The target was an antitoxin VbhA family protein from Hymenobacter, possibly just one domain of it. Its binding site was mostly helical, with exposed hydrophobic side chains, several charged residues and a proline-containing loop.

Target sequence: MACSLFTPIPDELPAAERAARRKRQRHAEWGIAVARLGGTEPCRAIVQELQRYIDGEVSLQQLAGQDELPRPSARVLEATRQREEFSR

The starting design was an 88-residue helical minibinder: SLKKFLKRFEELMEEFLKDPGSTSEEMIEKAKSPQEYAENMVLSGFKKMSEEAIKDFRNALKEGVKKGLSQDQIIKIALIILALLYNN

Predicted complex (target, then binder):
């Protein structure tokens, strides 16, 4: 399924960079899906910011740093990360 | 609304935790509405998370709703959580 909200990843990029951008695009698409549970569409400003994240121009920390966003507990994330490595 | 959003998220979480094996990528393509499509995307994301991670995510969203966070901020919370689980 192609996401029409975001620009295509350029074919000329190195394979590792293309893979990294596809991964970040999946993050963005899932975030949008979660928000859509309330029946609203993302605005253009957030789509543009997510595009910058996909392109590697904005880091994950930069996305979080401008807002007072709640964080999941570090202990839960650490335990989950170690367990999920082998259950893909 | 935010209360509708959180209620629906919790329902999907409970549905998934009861029978994780019933969730598949094919459900996304079989969606009959934009709302159902978003719900199926969220469920497919849960397959990549431990039960503890899913519950911690719900708690982070609940905290955000209590603070009156915007849709854009909800998108970022969801994206950040998934990115932290996937960046290993």
């Amino acid at each position: 399924m192609a996401c029409s909200l975001f620009t295509p990843i350029p074919d000329e990029l190195p394979a590792a960079e293309r893979a990294a951008r596809r991964k970040r695009q999946r993050h963005a698409e899932w975030g949008i899906a979660v928000a859509r549970l309330g029946g609203t569409e993302p605005c253009r400003a957030i789509v543009q910011e997510l595009q910058r994240y996909i392109d590697g121009e904005v880091s994950l920390q930069q996305l979080a740093g401008q807002d007072e966003l709640p964080r999941p507990s570090a202990r839960v994330l650490e335990a989950t990360r170690q367990r999920e490595e082998f259950s893909r | 609304s935010l209360k509708k959003f959180l209620k629906r998220f919790e329902e999907l979480m409970e549905e998934f935790l009861k029978d994780p094996g019933s969730t598949s990528e094919e459900m996304i393509e079989k969606a009959k509405s934009p709302q159902e499509y978003a719900e199926n995307m969220v469920l497919s994301g849960f397959k990549k998370m431990s039960e503890e991670a899913i519950k911690d995510f719900r708690n982070a969203l609940k905290e955000g709703v209590k603070k009156g966070l915007s849709q854009d901020q909800i998108i970022k919370i969801a994206l950040i959580i998934l990115a932290l689980l996937y960046n290993n």

Each step below tested one or two mutations on the incumbent, the best design up to that point. However plausible they look, all the structures and binding effects were computed, and none was measured.

## Step 1: Gly64 and Leu85

The binder received phenylalanine in place of Gly64 and histidine in place of Leu85. The glycine, in helix 4, had grazed target Pro70, while the leucine, in helix 5, had rested on target Thr80. Computed binding was essentially unaltered.

Phe64 settled against target Pro70, but His85 only brushed target Arg83. A gain may have offset a loss, or neither may have mattered much. The starting design remained the incumbent.

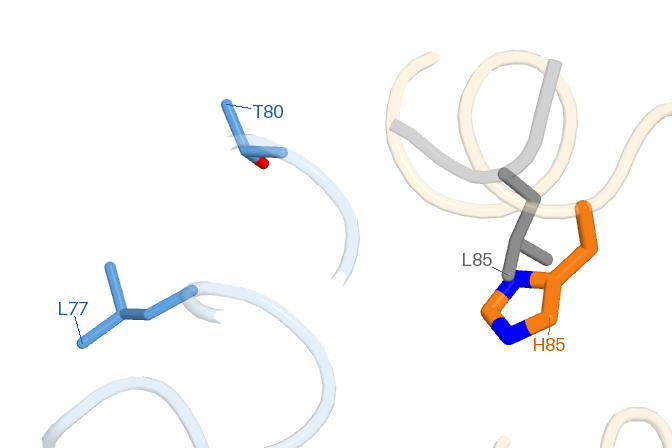
Histidine in place of binder Leu85 near target Leu77 and Thr80, with the old side chain gray, the new one orange and target residues blue. Dashes in these pictures mark polar contacts in a single prediction; a bond that most other predictions lack is treated as absent in the text.

## Step 2: Gly64

Next came arginine in place of Gly64, the binder residue just within reach of target Pro70. The change was neutral for predicted binding and was not kept.

Arg64 lay against the proline, as phenylalanine had. With two such different side chains giving similar results, covering the proline from here seemed to offer little.

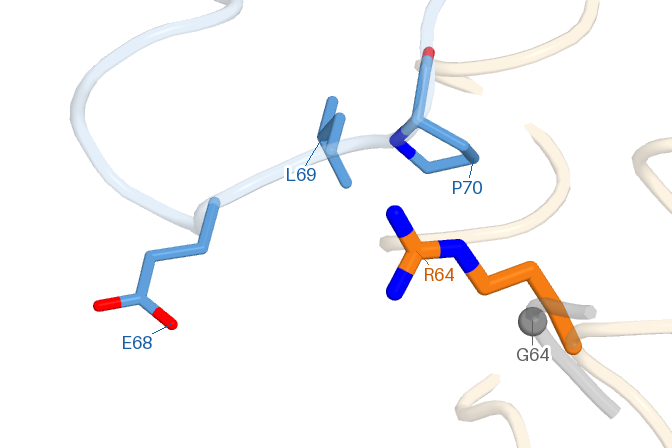
Arginine in place of binder Gly64, with target Glu68, Leu69 and Pro70.

## Step 3: Ser50

This step put lysine in place of Ser50, a binder loop residue in faint contact with target Thr80. The swap left an about equally good binder in the predictions, so the incumbent stayed.

Lys50 merely skimmed target Arg83. Neither side chain engaged the target closely here, which probably explained the indifference.

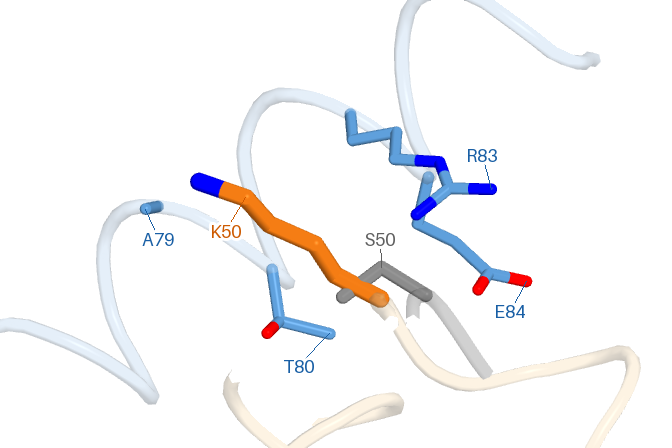
Lysine in place of binder Ser50, with target Thr80, Arg83 and Glu84.

## Step 4: Met41 and Leu85

The binder took phenylalanine in place of Met41 and tyrosine in place of Leu85. From helix 3, Met41 had touched target Glu29 and Ala33 and made a backbone hydrogen bond to target Trp30. Leu85 had met target Thr80. Modelled binding was flat against the incumbent, and neither mutation was kept.

Phe41 preserved the methionine's contacts and added packing against target Trp30, while Tyr85 leaned on target Val76. Extra aromatic surface apparently brought no net benefit.

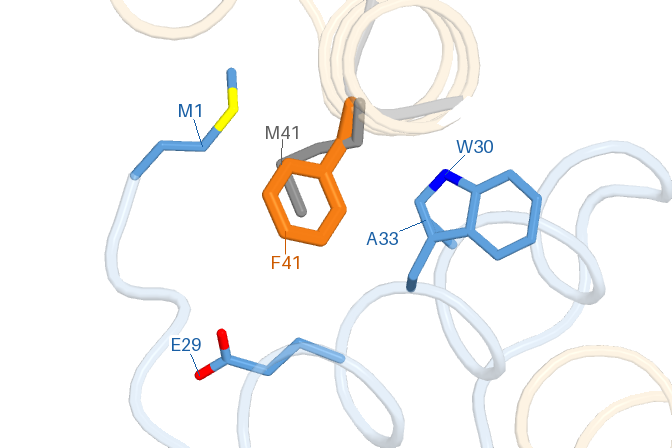
Phenylalanine in place of binder Met41, with target Glu29, Trp30 and Ala33.

## Step 5: Asn87

Near the binder's C terminus, glycine went in place of Asn87, which had lightly touched target Lys23 and His27. Once it was introduced, the predicted interaction persisted much as before.

Gly87 had only glancing contact with target Lys23 and Glu84, suggesting that this part of the tail contributed little. The asparagine stayed.

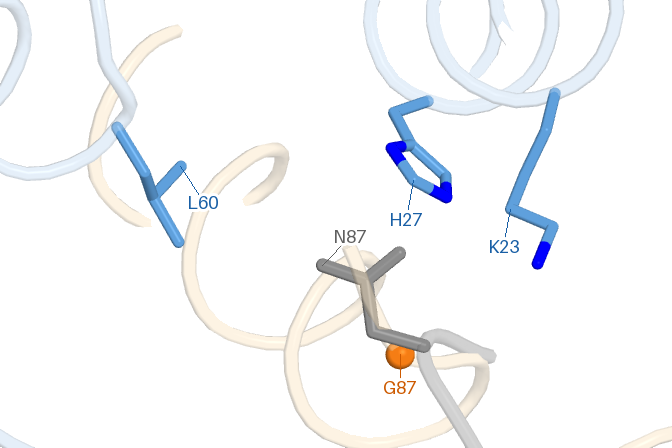
Glycine in place of binder Asn87, with target Lys23, His27 and Leu60.

## Step 6: Ile81 and Leu84

Binder helix 5 received phenylalanine in place of Ile81 and glutamate in place of Leu84. The isoleucine had contacted target Pro72, and the leucine target Leu60 and Leu77. Placed in the incumbent, the pair shifted predicted binding favorably by a large margin, and both were carried forward.

Phe81 spread across target Pro70, Arg71 and Pro72. Binder Glu84 lay against target Leu60 and Pro72 and formed a salt bridge with target Arg71. Aromatic rings stack well on prolines, and opposite charges attract, so either mutation could have helped. This step alone could not separate them.

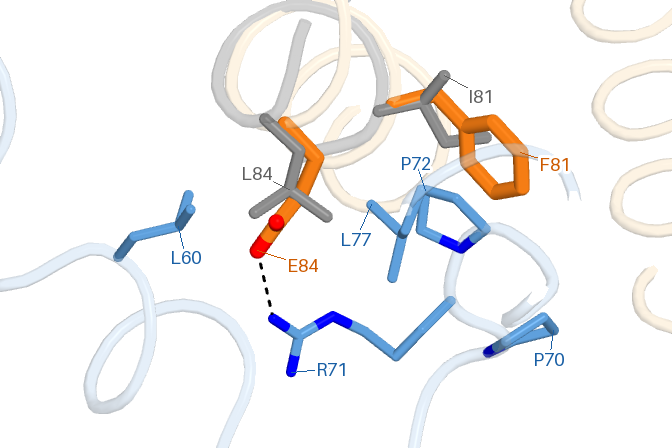
Glutamate in place of binder Leu84 and phenylalanine in place of Ile81, with target Leu60, Pro70, Arg71, Pro72 and Leu77.

## Step 7: Ile75

The mutation was tryptophan in place of Ile75, a binder helix 5 residue nestled among target Gly31, Ile32, Ala35, Ile46 and Leu50. Computed binding was weaker, and the incumbent stood.

Trp75 reached target Leu63 but lost Ile32 and Ala35, and binder helix 1 gave up contacts with target Leu37 and Gly38. The rigid indole was probably too bulky for a pocket that suited isoleucine.

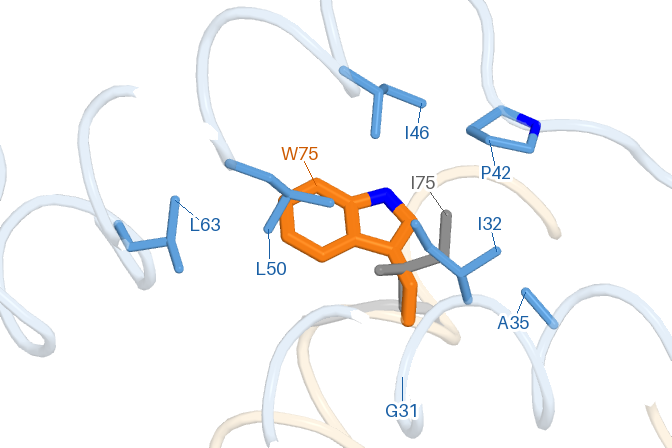
Tryptophan in place of binder Ile75, with target Gly31, Ile32, Ala35, Ile46, Leu50 and Leu63.

## Step 8: Tyr86

Just beyond binder helix 5, serine went in place of Tyr86, whose contact with target His27 had been marginal. The change helped predicted binding, and this variant became the incumbent.

Ser86 only grazed target Glu84, and several contacts elsewhere disappeared, so the contacts did not explain the gain. Removing a large ring with little to do may have eased the fit of the tail.

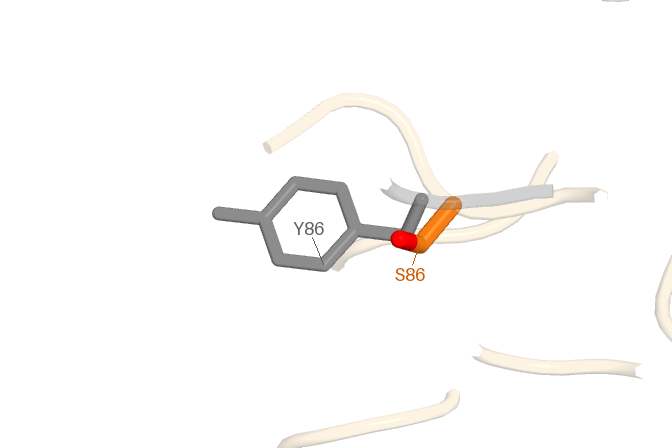
Serine in place of binder Tyr86, with no target residue near enough to be drawn.

## Step 9: Glu84

Leucine in place of binder Glu84 restored the starting residue. The glutamate had been touching target Leu60, Pro72 and Leu77 and pairing with target Arg71. Swapping it out left a binder predicted to be about as good, so glutamate stayed.

Leu84 kept all three packing contacts without the salt bridge. The charge pair therefore looked dispensable, pointing to Phe81 as the likelier source of the gain in step 6.

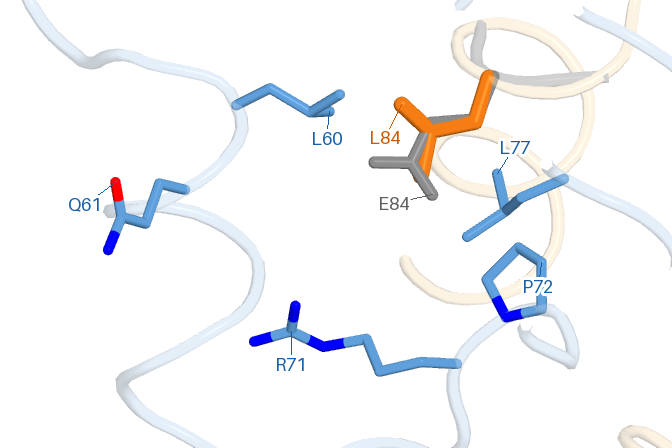
Leucine in place of binder Glu84, with target Leu60, Arg71, Pro72 and Leu77.

## Step 10: Phe57 and Lys76

This step combined methionine in place of Phe57 with phenylalanine in place of Lys76. Binder Phe57, in helix 4, had met target Trp30 and Val34. Lys76, in helix 5, had run along target Ile46, Leu63 and Leu69 and formed salt bridges with Glu49 and Asp67. Predicted binding was far down against the incumbent, and the pair was dropped.

Met57 kept the same partners. Phe76 retained the packing and added target Leu50, but made neither salt bridge. Leaving those acidic residues unpaired was a plausible cause, though neither mutation was tested alone.

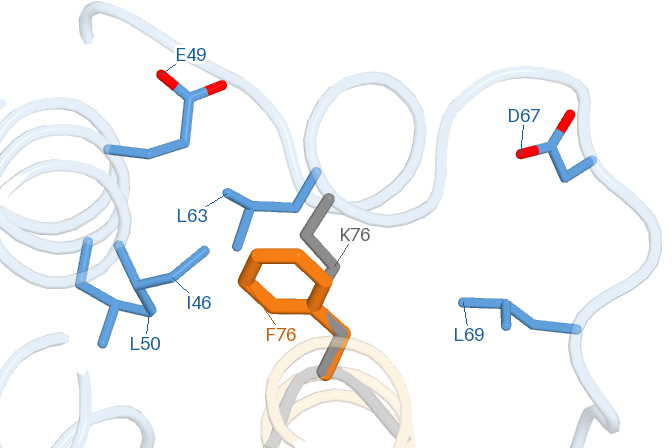
Phenylalanine in place of binder Lys76, with target Ile46, Glu49, Leu50, Leu63, Asp67 and Leu69.

## Step 11: Ile75 and Leu79

Binder helix 5 took tryptophan in place of Ile75 and tyrosine in place of Leu79. The isoleucine had sat against target Gly31, Ile32, Ala35 and Ile46, and the leucine against target His27, Ala28, Tyr53 and Leu63. Once both were introduced, the modelled interaction weakened sharply. Neither was kept.

Trp75 shifted toward target Glu41 and Pro42, while Tyr79 met target Gly31 and Leu50, retaining only Leu63 of the leucine's partners. Two large rings one turn apart probably overcrowded the site. The loss exceeded that from tryptophan alone on an earlier incumbent, hinting that tyrosine added to it.

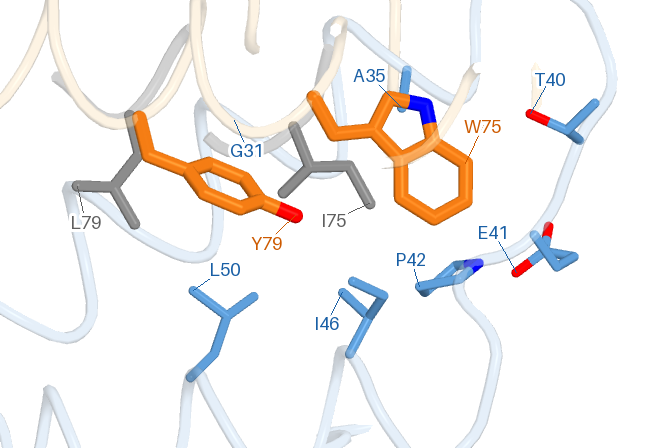
Tryptophan in place of binder Ile75 and tyrosine in place of Leu79, with target Gly31, Ala35, Glu41, Pro42, Ile46 and Leu50.

## Step 12: Arg8 and Ala38

The binder received tyrosine in place of Arg8, in helix 1, and serine in place of Ala38, in helix 3. The arginine had leaned on target Leu37, and the alanine had skimmed target Ala33 and Arg36. Placed in the incumbent, they left predicted binding about where it was and were set aside.

Both new residues made only light contacts, each including target Leu37, as might be expected of tolerant positions at the rim.

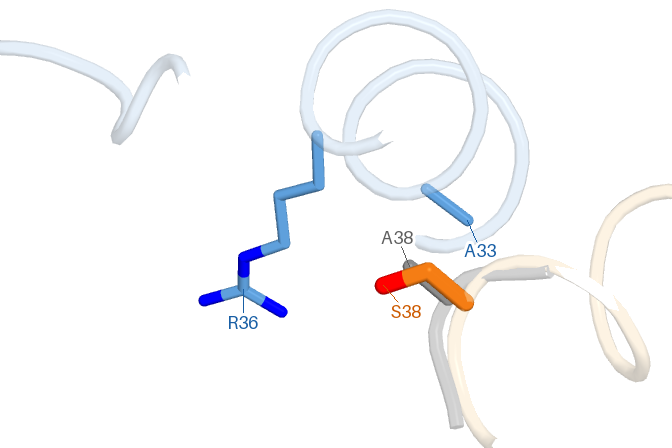
Serine in place of binder Ala38, with target Ala33 and Arg36.

## Step 13: Valine at position 78

Valine went in place of Ala78, where binder helix 5 lay against target Trp30, Gly31 and Val34. Computed binding was much weaker, so alanine stayed.

Val78 touched the same three residues, but binder Phe57, Gln71 and Gln73 each lost a contact. The helices probably approached too closely here to admit a branched side chain, and valine is also less suited to helices than alanine.

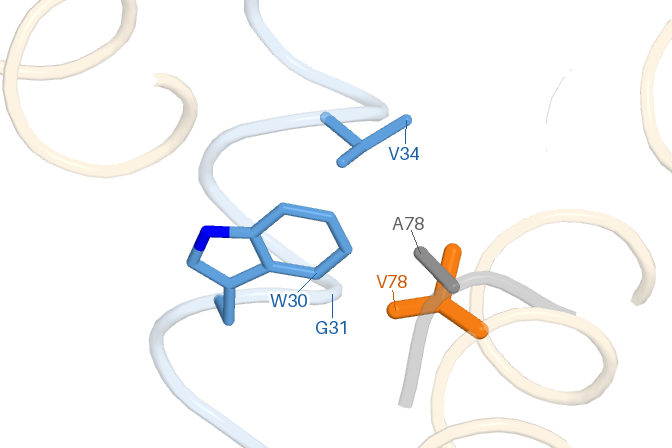
Valine in place of binder Ala78, with target Trp30, Gly31 and Val34.

## Step 14: Methionine at position 78

Methionine in place of binder Ala78 brought a longer, unbranched side chain to the same patch of target Trp30, Gly31 and Val34. The change hurt predicted binding badly and was discarded.

Met78 still touched target Trp30 and Val34 but lost Gly31. Because methionine is flexible and comfortable in helices, lack of room was the simplest explanation for both results at this position.

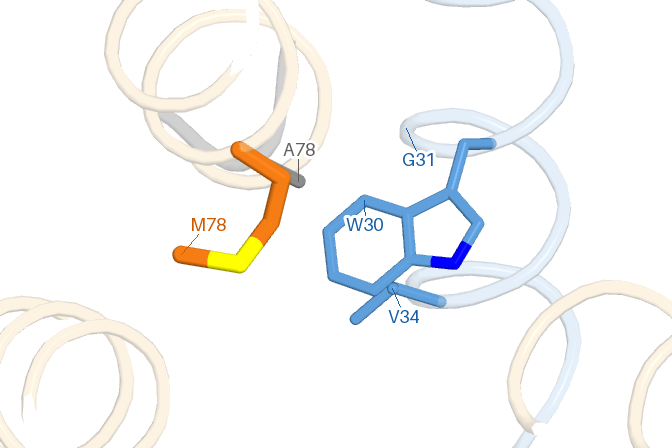
Methionine in place of binder Ala78, with target Trp30, Gly31 and Val34.

## Step 15: Phe57

Binder helix 4 took threonine in place of Phe57, whose ring had rested on target Trp30 and Val34. The swap gave a stronger predicted binder, which became the incumbent.

Thr57 retained only target Trp30, while binder Phe9 gained contacts with both of the ring's former partners. The smaller residue may have let helix 1 settle onto this hydrophobic patch.

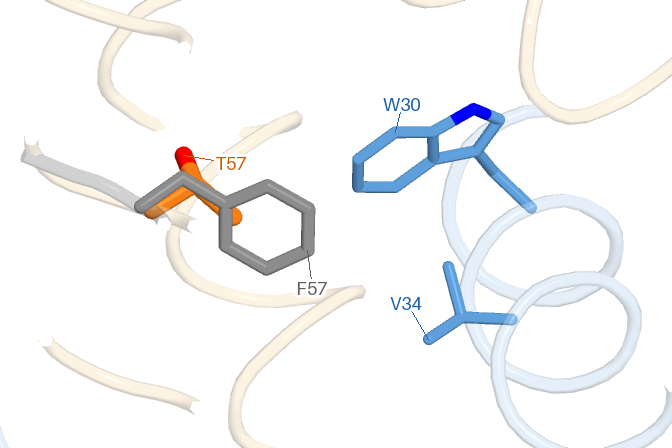
Threonine in place of binder Phe57, with target Trp30 and Val34.

## Step 16: Gly45

This step put tyrosine in place of Gly45, a binder helix 3 residue that had just brushed target Trp30. Modelled binding was down against the incumbent, and glycine stayed.

Tyr45 pressed against target Arg26 and Trp30, but binder Met41 lost its contact with target Glu29 and its backbone hydrogen bond to Trp30. The added ring seemingly displaced interactions worth more than those it made.

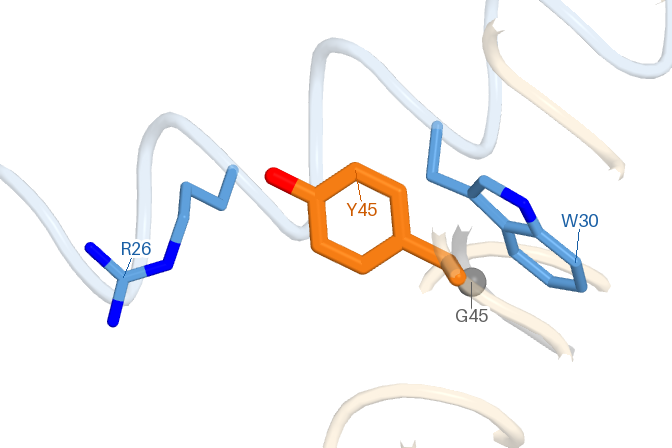
Tyrosine in place of binder Gly45, with target Arg26 and Trp30.

## Step 17: Phe5 and Gly64

The binder received tryptophan in place of Phe5 and leucine in place of Gly64. In helix 1, Phe5 had covered target Val34 and Leu37, while Gly64 had no consistent partner. With both introduced, the predicted interaction weakened, and neither was kept.

Trp5 added contact with target Gly38 and a hydrogen bond to the backbone of target Val34, and Leu64 reached target Pro70. However, binder Phe9 and Thr57 both lost target Trp30. Since position 64 had tolerated large residues earlier, suspicion fell on the tryptophan, though it was never tested alone.

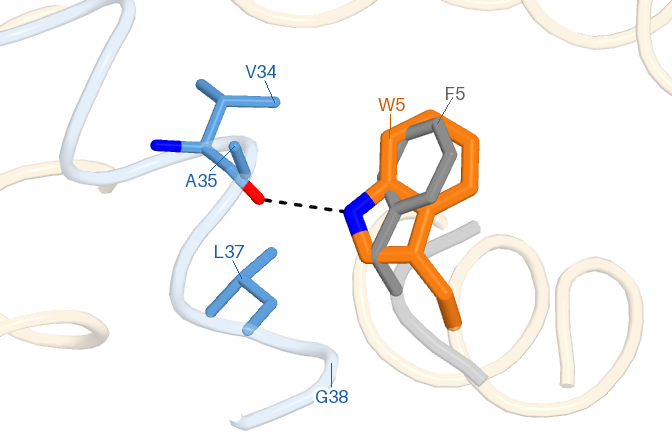
Tryptophan in place of binder Phe5, with target Val34, Ala35, Leu37 and Gly38.

## Step 18: Arg8

Valine went in place of Arg8, the binder residue lying alongside target Leu37. In the incumbent, it left computed binding roughly where it was, so arginine stayed.

Val8 touched the same leucine. Together with the earlier tyrosine variant, this suggested that the position needed neither a positive charge nor a particular shape.

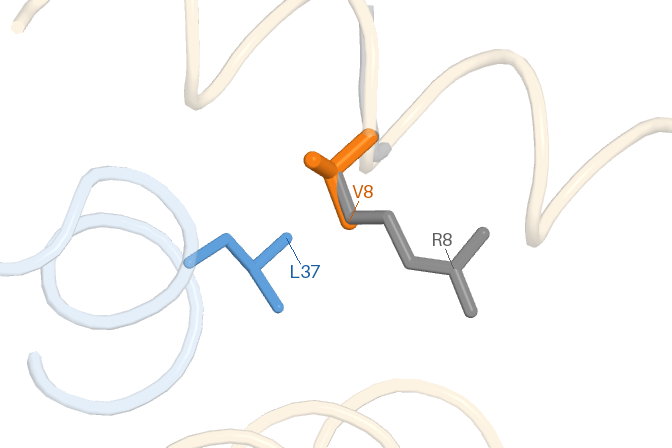
Valine in place of binder Arg8, with target Leu37.

## Step 19: Phe81

Isoleucine in place of binder Phe81 restored the starting residue where the ring had spanned target Pro70, Arg71 and Pro72. Computed binding was far weaker, and phenylalanine was retained.

Ile81 reached only target Pro72, and binder Phe9 and Thr57 lost contact with target Trp30. This reversal isolated position 81 and, alongside the neutral reversal at 84, supported the ring's fit against the loop as the main gain in step 6.

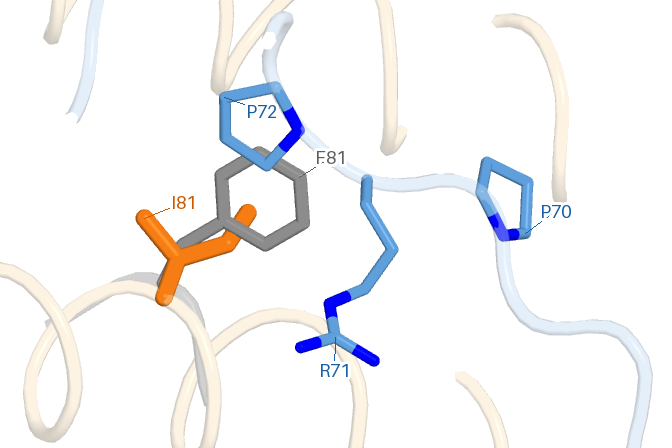
Isoleucine in place of binder Phe81, with target Pro70, Arg71 and Pro72.

## The final design

The best design overall was the incumbent from step 15: SLKKFLKRFEELMEEFLKDPGSTSEEMIEKAKSPQEYAENMVLSGFKKMSEEAIKDTRNALKEGVKKGLSQDQIIKIALIFLAELSNN

It carried threonine in place of Phe57, phenylalanine in place of Ile81, glutamate in place of Leu84 and serine in place of Tyr86. Its predicted binding was far better than the start's, and its interface was modelled with confidence.

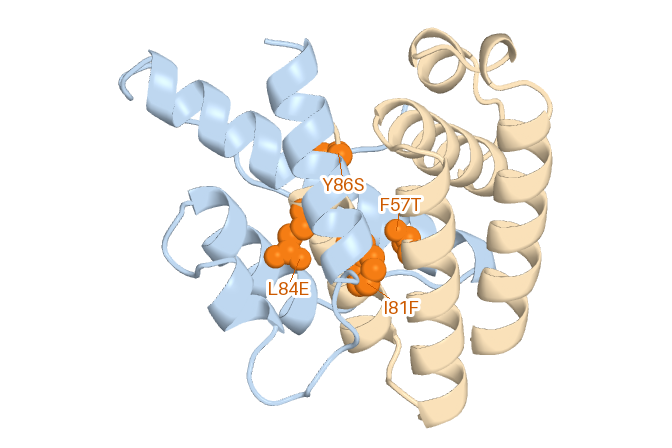
The whole final complex, with the target pale blue, the binder pale orange and the side chains that differ from the start as orange spheres.

## What this target wanted

The predictions favored an interface built around binder helix 5. The clearest preferences were phenylalanine at 81, lying along the target's Pro70 to Pro72 loop, and a small alanine at 78, facing target Trp30 and Val34. Binder position 75 suited isoleucine better than tryptophan. Paired mutations suggested, less firmly, keeping an aliphatic leucine at 79 and a lysine at 76 to meet target Glu49.

Around target Trp30, Val34 and Leu37, the predictions favored a snug hydrophobic cover, supplied by binder Phe5, Phe9, Met41 and Val42, with threonine at 57 and glycine at 45 apparently leaving it room. Serine was preferred to tyrosine at binder position 86, for unclear reasons, while positions 8, 50, 64, 84 and 87 each tolerated a change.

The things to avoid were extra bulk at binder positions 45, 75 and 78, and probably also a larger ring at 5 or loss of the charge at 76. New contacts alone did not ensure better predicted binding, and the one enlargement that clearly paid off laid an aromatic ring along the target's proline loop.